# Designing a minibinder against a VOC domain-containing protein

The target was a VOC domain-containing protein from Cyanobacteriota.

Target sequence: MKFQSMVPMLAVADVGRSIHFYTQTLGFQLMGLLENGGKPFWARFKADEDVELMVTTRDANDDRAEGEFRDVVLYFYPESVERVRAHLIDSGMVVGKTVVTFYGMNEIRITDPDGYELCFGENAQLQEA

Starting minibinder: MTNDELFQGMKQAALKAIRERLKDPEKAKSYVAQLEKIEKIVDPEDRLRKIRYLLPYLWDDLQ

In silico complex, binder last:
């Protein structure tokens, strides 16, 4: 069995807010947008070739608090975690230092406006002298 | 806002996009038929889930 791609669709409280976060804060490209009367209800973002995600308006009866952890971590493998961190700081985010994990990754983690966690990791290489 | 109202807004926006931007008439008929089938789903949450599954395909065909 072979797969060509996978693109998550996240339910969010406010698609316009998500568009701002993923495009302005994270620098992803807006690749799709459906609106009703100028109010977006579905959007698609591209971080890189074959690295995409979608958002859509959550159910009206979804009573989960905004920012409450959604039990999903989106794990990205950028070319440089430090460049991601620098970009996030430049966009106005308060971000901590990167962390080297016990499983050998150098990581930074952020949370989107709806509680979806984003983790950016690269191999924490042992430096050769 | 209710799930019924949210669904109706998504449906109206999809139909508008089909009418204004979808150039392939057979695909347009197919999306309209799918929207009509989805609208018959009794459970509002299921109905919303189904229309959301349609959106990325509709978007691709609008390009």
């Amino acid at each position: 069995m072979k797969f060509q791609s996978m693109v998550p669709m996240l339910a969010v409280a406010d698609v316009g807010r998500s568009i701002h976060f993923y495009t302005q804060t994270l620098g992803f490209q807006l690749m799709g947008l459906l609106e009703n009367g100028g109010k977006p209800f579905w959007a698609r973002f591209k971080a890189d070739e074959d690295v995409e995600l979608m958002v859509t308006t959550r159910d009206a009866n979804d009573d989960r608090a905004e920012g409450e952890f959604r039990d999903v971590v989106l794990y990205f493998y950028p070319e440089s975690v430090e460049r991601v961190r620098a970009h996030l700081i430049d966009s106005g985010m308060v971000v901590g230092k990167t962390v080297v994990t016990f499983y050998g990754m150098n990581e930074i983690r952020i949370t989107d406006p709806d509680g979806y966690e984003l983790c950016f990791g690269e191999n924490a290489q042992l430096q050769e002298a | 806002m209710t799930n019924d109202e949210l669904f109706q807004g998504m449906k109206q926006a999809a139909l508008k996009a089909i009418r204004e931007r979808l150039k392939d008439p057979e695909k347009a008929k197919s999306y309209v038929a799918q929207l009509e089938k989805i609208e018959k789903i009794v459970d509002p949450e299921d109905r919303l889930r189904k229309i959301r599954y349609l959106l990325p395909y509709l978007w691709d065909d609008l390009q």

All structures and outcomes here were computed, and none was measured in an experiment.

## The hydrophobic patch and its neighbors

The first step substituted the binder's Pro56 to Gln, and the predicted interface was far worse than that of the running best, then the starting design. Pro56, in helix 3, had packed against the target's Met9, Trp42 and Met54. With glutamine, the binder could not be placed reliably on the target. A flexible polar chain was probably a poor replacement for a compact ring among these nonpolar residues.

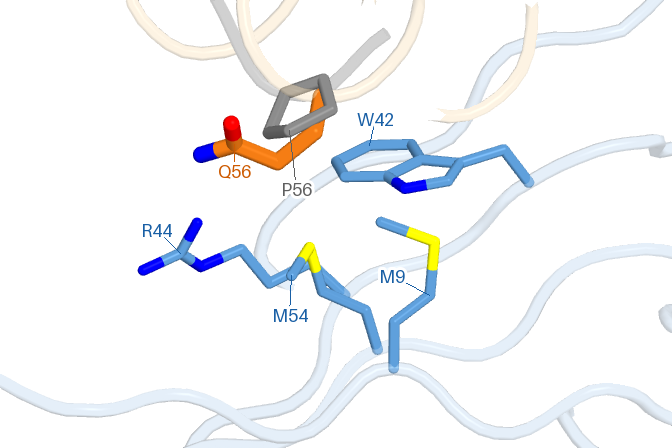
Pro56 to Gln beside the target's Met9, Trp42, Arg44 and Met54, with the old side chain in gray, the new one in orange and target residues in blue. The close-ups each come from a single predicted structure, whose polar contacts are dashed; some don't hold up in repeat predictions, and the text doesn't count them.

With Ala13 to Trp, in helix 1, the binder was predicted to bind much less strongly. The alanine's methyl group had rested against the target's Asn36 and Phe41, and the variant had no dependable binding geometry. Tryptophan may simply have needed more room than this spot offered.

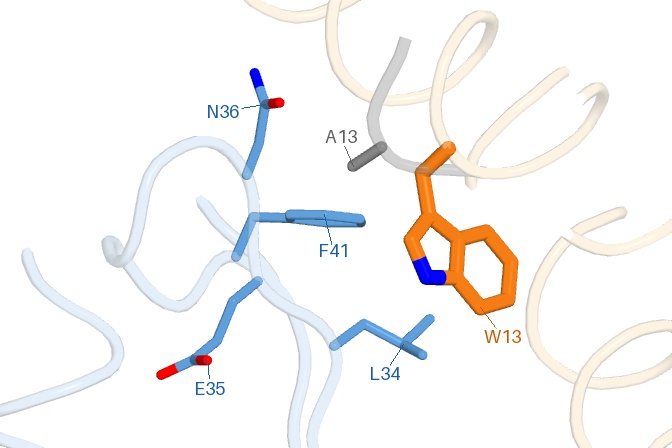
Ala13 to Trp near the target's Leu34, Glu35, Asn36 and Phe41.

Substituting Glu45 to Arg, Leu55 to Gln and Pro56 to Asp together caused a large loss of predicted affinity. Glu45 had hydrogen-bonded to the target's Asn61 while lying near the like-charged Asp59. Leu55 had packed against the target's Leu34, Phe41 and Trp42. No convincing complex emerged. Making both 55 and 56 polar was a plausible cause, though the individual effects could not be separated.

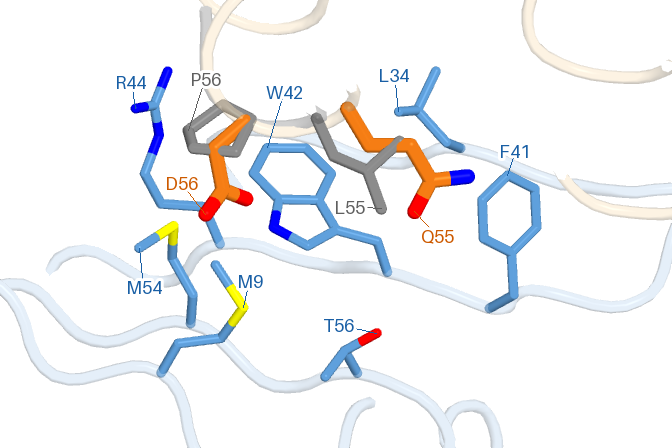
Leu55 to Gln and Pro56 to Asp, overlaid on the earlier design's pose, near the target's Met9, Leu34, Phe41, Trp42 and Met54.

For Asn3 to Glu, Leu55 to Ile and Leu62 to Val, the modelled interface was far worse than that of the running best. Asn3 had hydrogen-bonded to the target's Asn61 and the backbone of Ala60, whereas Leu62 had only grazed its Leu34. The variant's placement was uncertain. Glutamate lacks asparagine's side-chain hydrogen-bond donor, and isoleucine branches closer to the backbone than leucine, so either might have disturbed the fit.

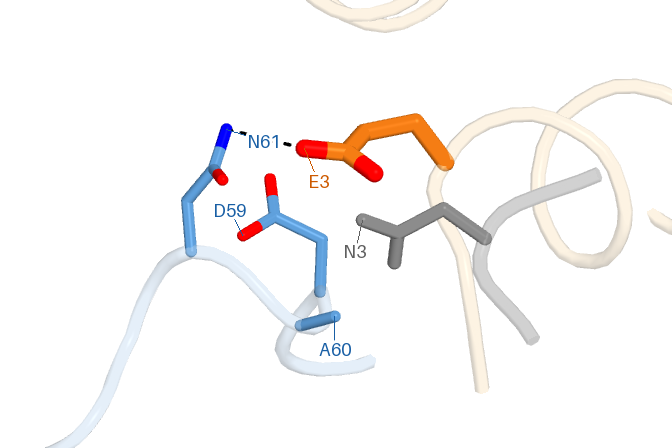
Asn3 to Glu beside the target's Asp59, Ala60 and Asn61.

## Helix 1 and the face of helix 3

With Ala14 to Leu, the binder was expected to bind more strongly. Alanine had made no consistent contact, but leucine reached the target's Phe41. A salt bridge between the binder's Asp60 and the target's Arg44 disappeared, which suggested that covering the aromatic ring was worth more than that charge pair. This design became the running best.

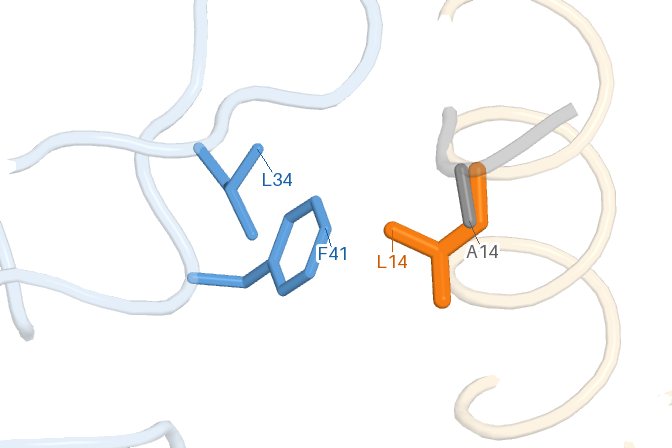
Ala14 to Leu near the target's Leu34 and Phe41.

As a result of Ala13 to Asp, predicted affinity fell sharply. Aspartate kept the packing against the target's Asn36 and Phe41 and even added a hydrogen bond to Asn36. That bond apparently did not repay the cost of fitting a larger, charged group against an aromatic ring.

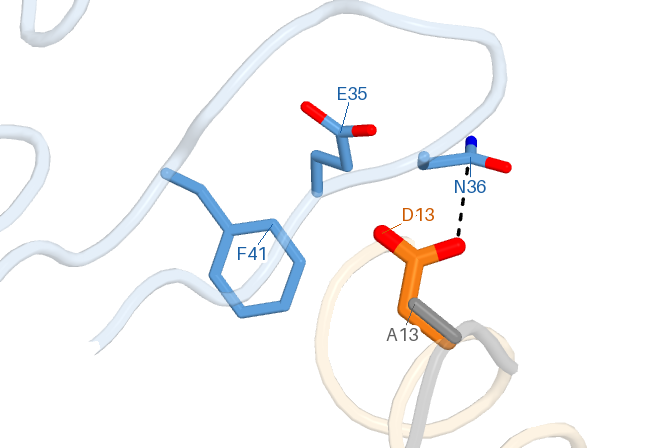
Ala13 to Asp beside the target's Glu35, Asn36 and Phe41.

The interface computed for Tyr53 to Lys, in helix 3, was better than that of the running best. Neither side chain touched the target consistently, so the contacts did not explain the gain. Lys53 was carried forward alongside Leu14.

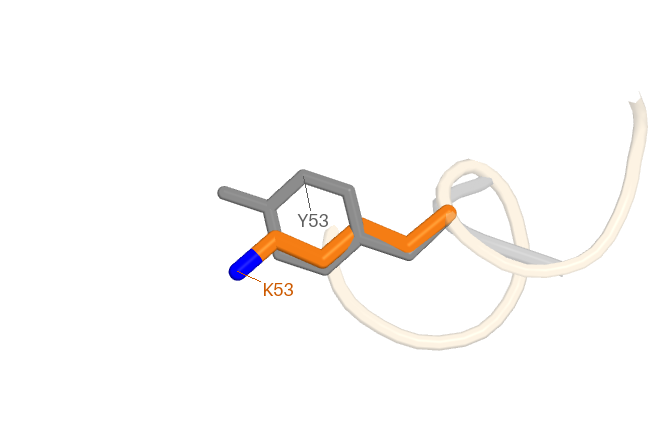
Tyr53 to Lys, with no target residue close enough to be drawn.

With Leu55 to Phe, the binder was predicted to bind about as strongly as before. Phenylalanine packed against the same target residues, Leu34, Phe41 and Trp42. The site seemed to accept a larger hydrophobic group without rewarding it, and the running best kept its leucine.

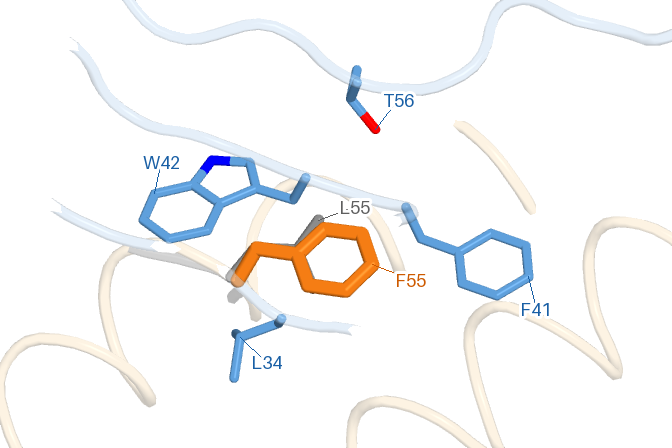
Leu55 to Phe among the target's Leu34, Phe41, Trp42 and Thr56.

Ala13 to Leu brought a large loss of predicted affinity. Leucine still met the target's Asn36 and Phe41, and the binder's Asp60 regained its salt bridge with Arg44, but the binder's Leu14 lost its packing on Phe41. Aromatic, acidic and aliphatic replacements had now all fared badly at 13, pointing to size as the shared problem. Extra bulk probably held helix 1 away from the target.

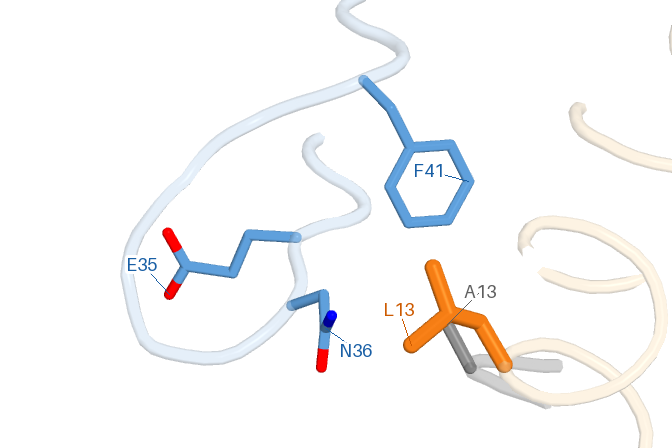
Ala13 to Leu beside the target's Glu35, Asn36 and Phe41.

Combining Thr2 to Ile, Ala13 to Glu and Pro56 to Asn gave a predicted interface far worse than that of the running best. Thr2, in the N-terminal loop, had only brushed the target's Ala60. The other substitutions enlarged the residue facing the target's Asn36 and Phe41 and placed an amide where proline had met Met9, Trp42 and Met54. No reliable complex was found, consistent with earlier steps at 13 and 56, although neither could be singled out.

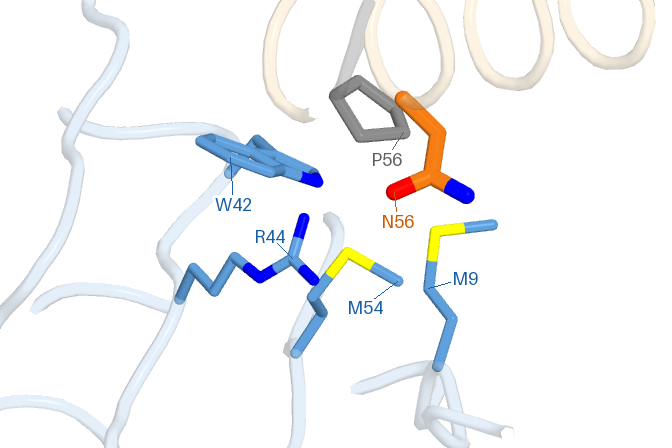
Pro56 to Asn near the target's Met9, Trp42, Arg44 and Met54.

With Leu14 to Arg, the binder was expected to bind far less strongly. Leucine had packed on the target's Phe41, while the arginine variant settled into no clear position. Arginine can stack on aromatic rings, but this site appeared to prefer an uncharged, aliphatic group.

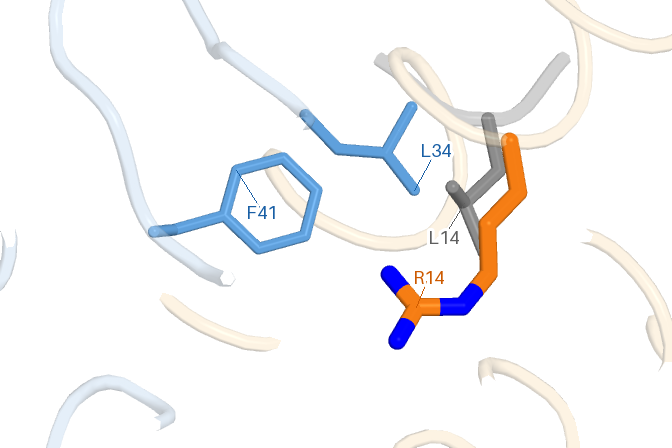
Leu14 to Arg near the target's Leu34 and Phe41.

As a result of Met10 to Ala, Leu14 to His and Glu45 to Met, much predicted affinity was lost. The binder's Met10 and Leu14 had both covered the target's Phe41, and the substitutions shortened one and made the other more polar. Methionine at 45 removed the charge near the target's Asp59, but also the carboxylate that had bonded to Asn61. With no trustworthy model of the complex, the loss could not be apportioned.

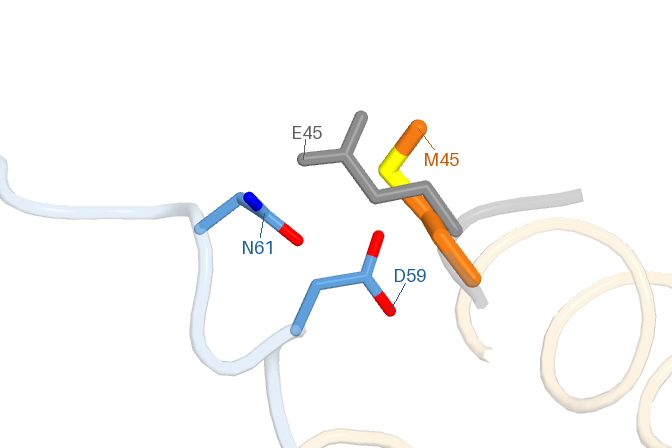
Glu45 to Met beside the target's Asp59 and Asn61.

## Contacts along the target's strands and loop

The modelled interface for Gly9 to Glu, Ala13 to Gly and Leu55 to Met was better than that of the running best. Glu9 only skimmed the target's Asn36, as glycine had, and also Phe41. Gly13 lay lightly against Glu35, Asn36 and Phe41, while Met55 kept leucine's partners, Leu34, Phe41 and Trp42. The binder's Leu14 now reached the target's Leu34 too. Removing the methyl at 13 may have let helix 1 settle closer, but no substitution was tested alone. All three were carried forward.

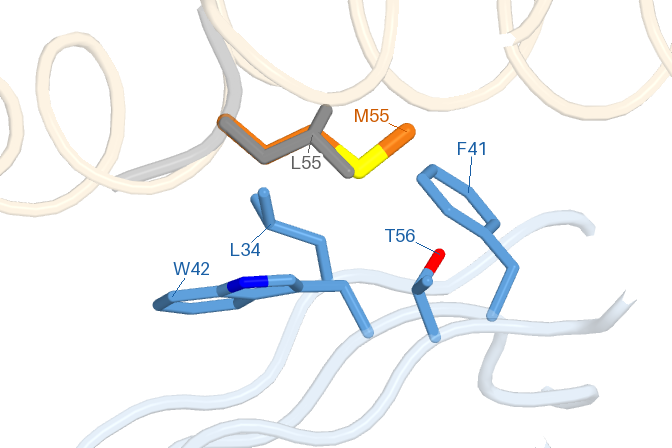
Leu55 to Met among the target's Leu34, Phe41, Trp42 and Thr56.

With Leu6 to Ile, Leu14 to Tyr and Asp60 to Asn, the binder was predicted to bind much less strongly. Residue 6 exchanged the target's Thr57 for Ala60, Tyr14 touched Phe41 but no longer Leu34, and Asn60 lost aspartate's faint contact with Arg44. Although the binder's Met55 gained packing on the target's Thr56, its Pro56 lost Trp42 and its Trp59 lost Leu34. Together, the substitutions seemed to have shifted the binder on the hydrophobic patch.

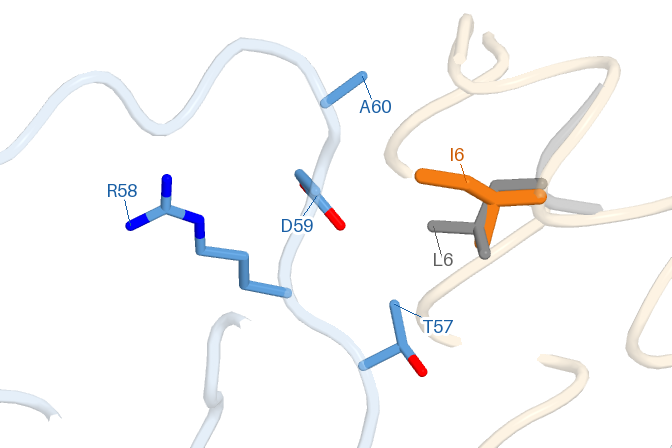
Leu6 to Ile near the target's Thr57, Arg58, Asp59 and Ala60.

Met1 to Val, Arg52 to Gln and Pro56 to Ala together caused a steep fall in predicted affinity. Residue 1 grazed the target's Ala60 either way. Gln52 kept arginine's packing on Thr56 and hydrogen bond to the Thr57 backbone, and added a bond to Thr56, but it could not form the salt bridge with the target's Asp59. Ala56 retained only Met54 of proline's partners.

Elsewhere, the binder's Asn3 traded its bond to the target's Asn61 for one to Asp59, Leu6 reached Ala60, and Lys16 formed a salt bridge with Glu35. However, the binder's Leu14 left the target's Leu34, and Trp59 lost its hydrogen bond to the Met31 backbone. The new contacts, mostly peripheral, apparently could not offset the central losses.

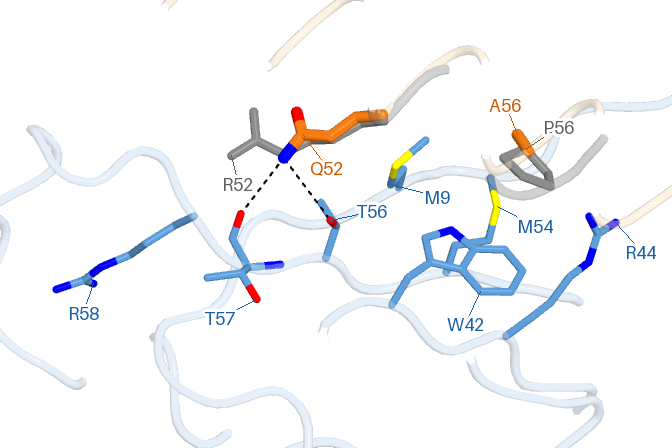
Arg52 to Gln and Pro56 to Ala near the target's Met9, Trp42, Met54, Thr56 and Thr57.

For Met55 to Gln, the computed interface was worse than that of the running best. Glutamine, similar in length to methionine, still packed against the target's Leu34, Phe41 and Trp42 and added a hydrogen bond to Thr56. Burying an amide among nonpolar residues probably cost more than that bond returned.

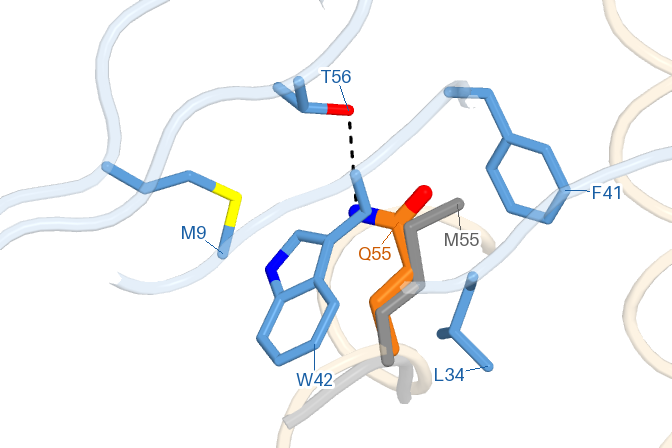
Met55 to Gln among the target's Leu34, Phe41, Trp42 and Thr56.

## The interface as a whole

The best design overall carried Gly9 to Glu, Ala13 to Gly, Ala14 to Leu, Tyr53 to Lys and Leu55 to Met. Its interface was modelled with confidence and predicted to be far better than the starting one.

Final minibinder: MTNDELFQEMKQGLLKAIRERLKDPEKAKSYVAQLEKIEKIVDPEDRLRKIRKLMPYLWDDLQ

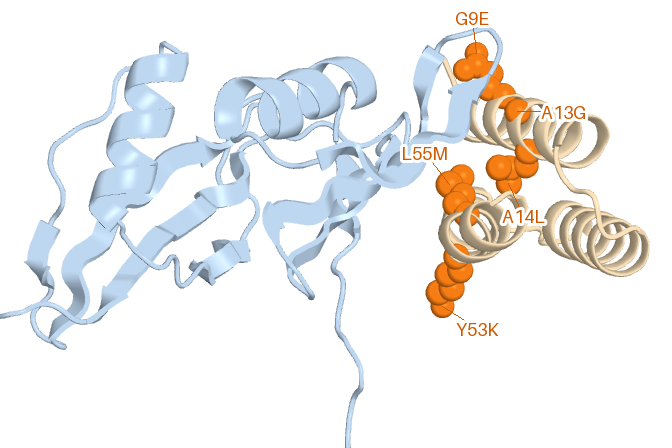
The final complex, with the target in pale blue, the binder in pale orange and side chains that differ from the start as orange spheres.

The predictions favored hydrophobic cover for the target's strands around Leu34, Phe41 and Trp42. On helix 1, that meant leucine at 14 beside Met10, with only alanine or glycine at 13. On helix 3, it meant methionine, leucine or phenylalanine at 55 and proline at 56. The binder's Trp59, never substituted, lay across the target's Met31 to Leu34 and Trp42 and hydrogen-bonded to the Met31 backbone. Lysine was preferred to tyrosine at 53, for reasons the contacts did not reveal.

Toward the target's loop, the favored design paired Arg52 with the target's Asp59 and the Thr57 backbone, and both Asn3 and Glu45 with Asn61. The binder's Leu6 and Leu48 packed on the target's Thr57 and Asp59, respectively. None of these positions was changed alone, so their requirements remained less certain.

The predictions argued against bulk at binder position 13, against polar or charged side chains at 14, 55 and 56, and against giving up hydrophobic fit for an extra hydrogen bond or salt bridge.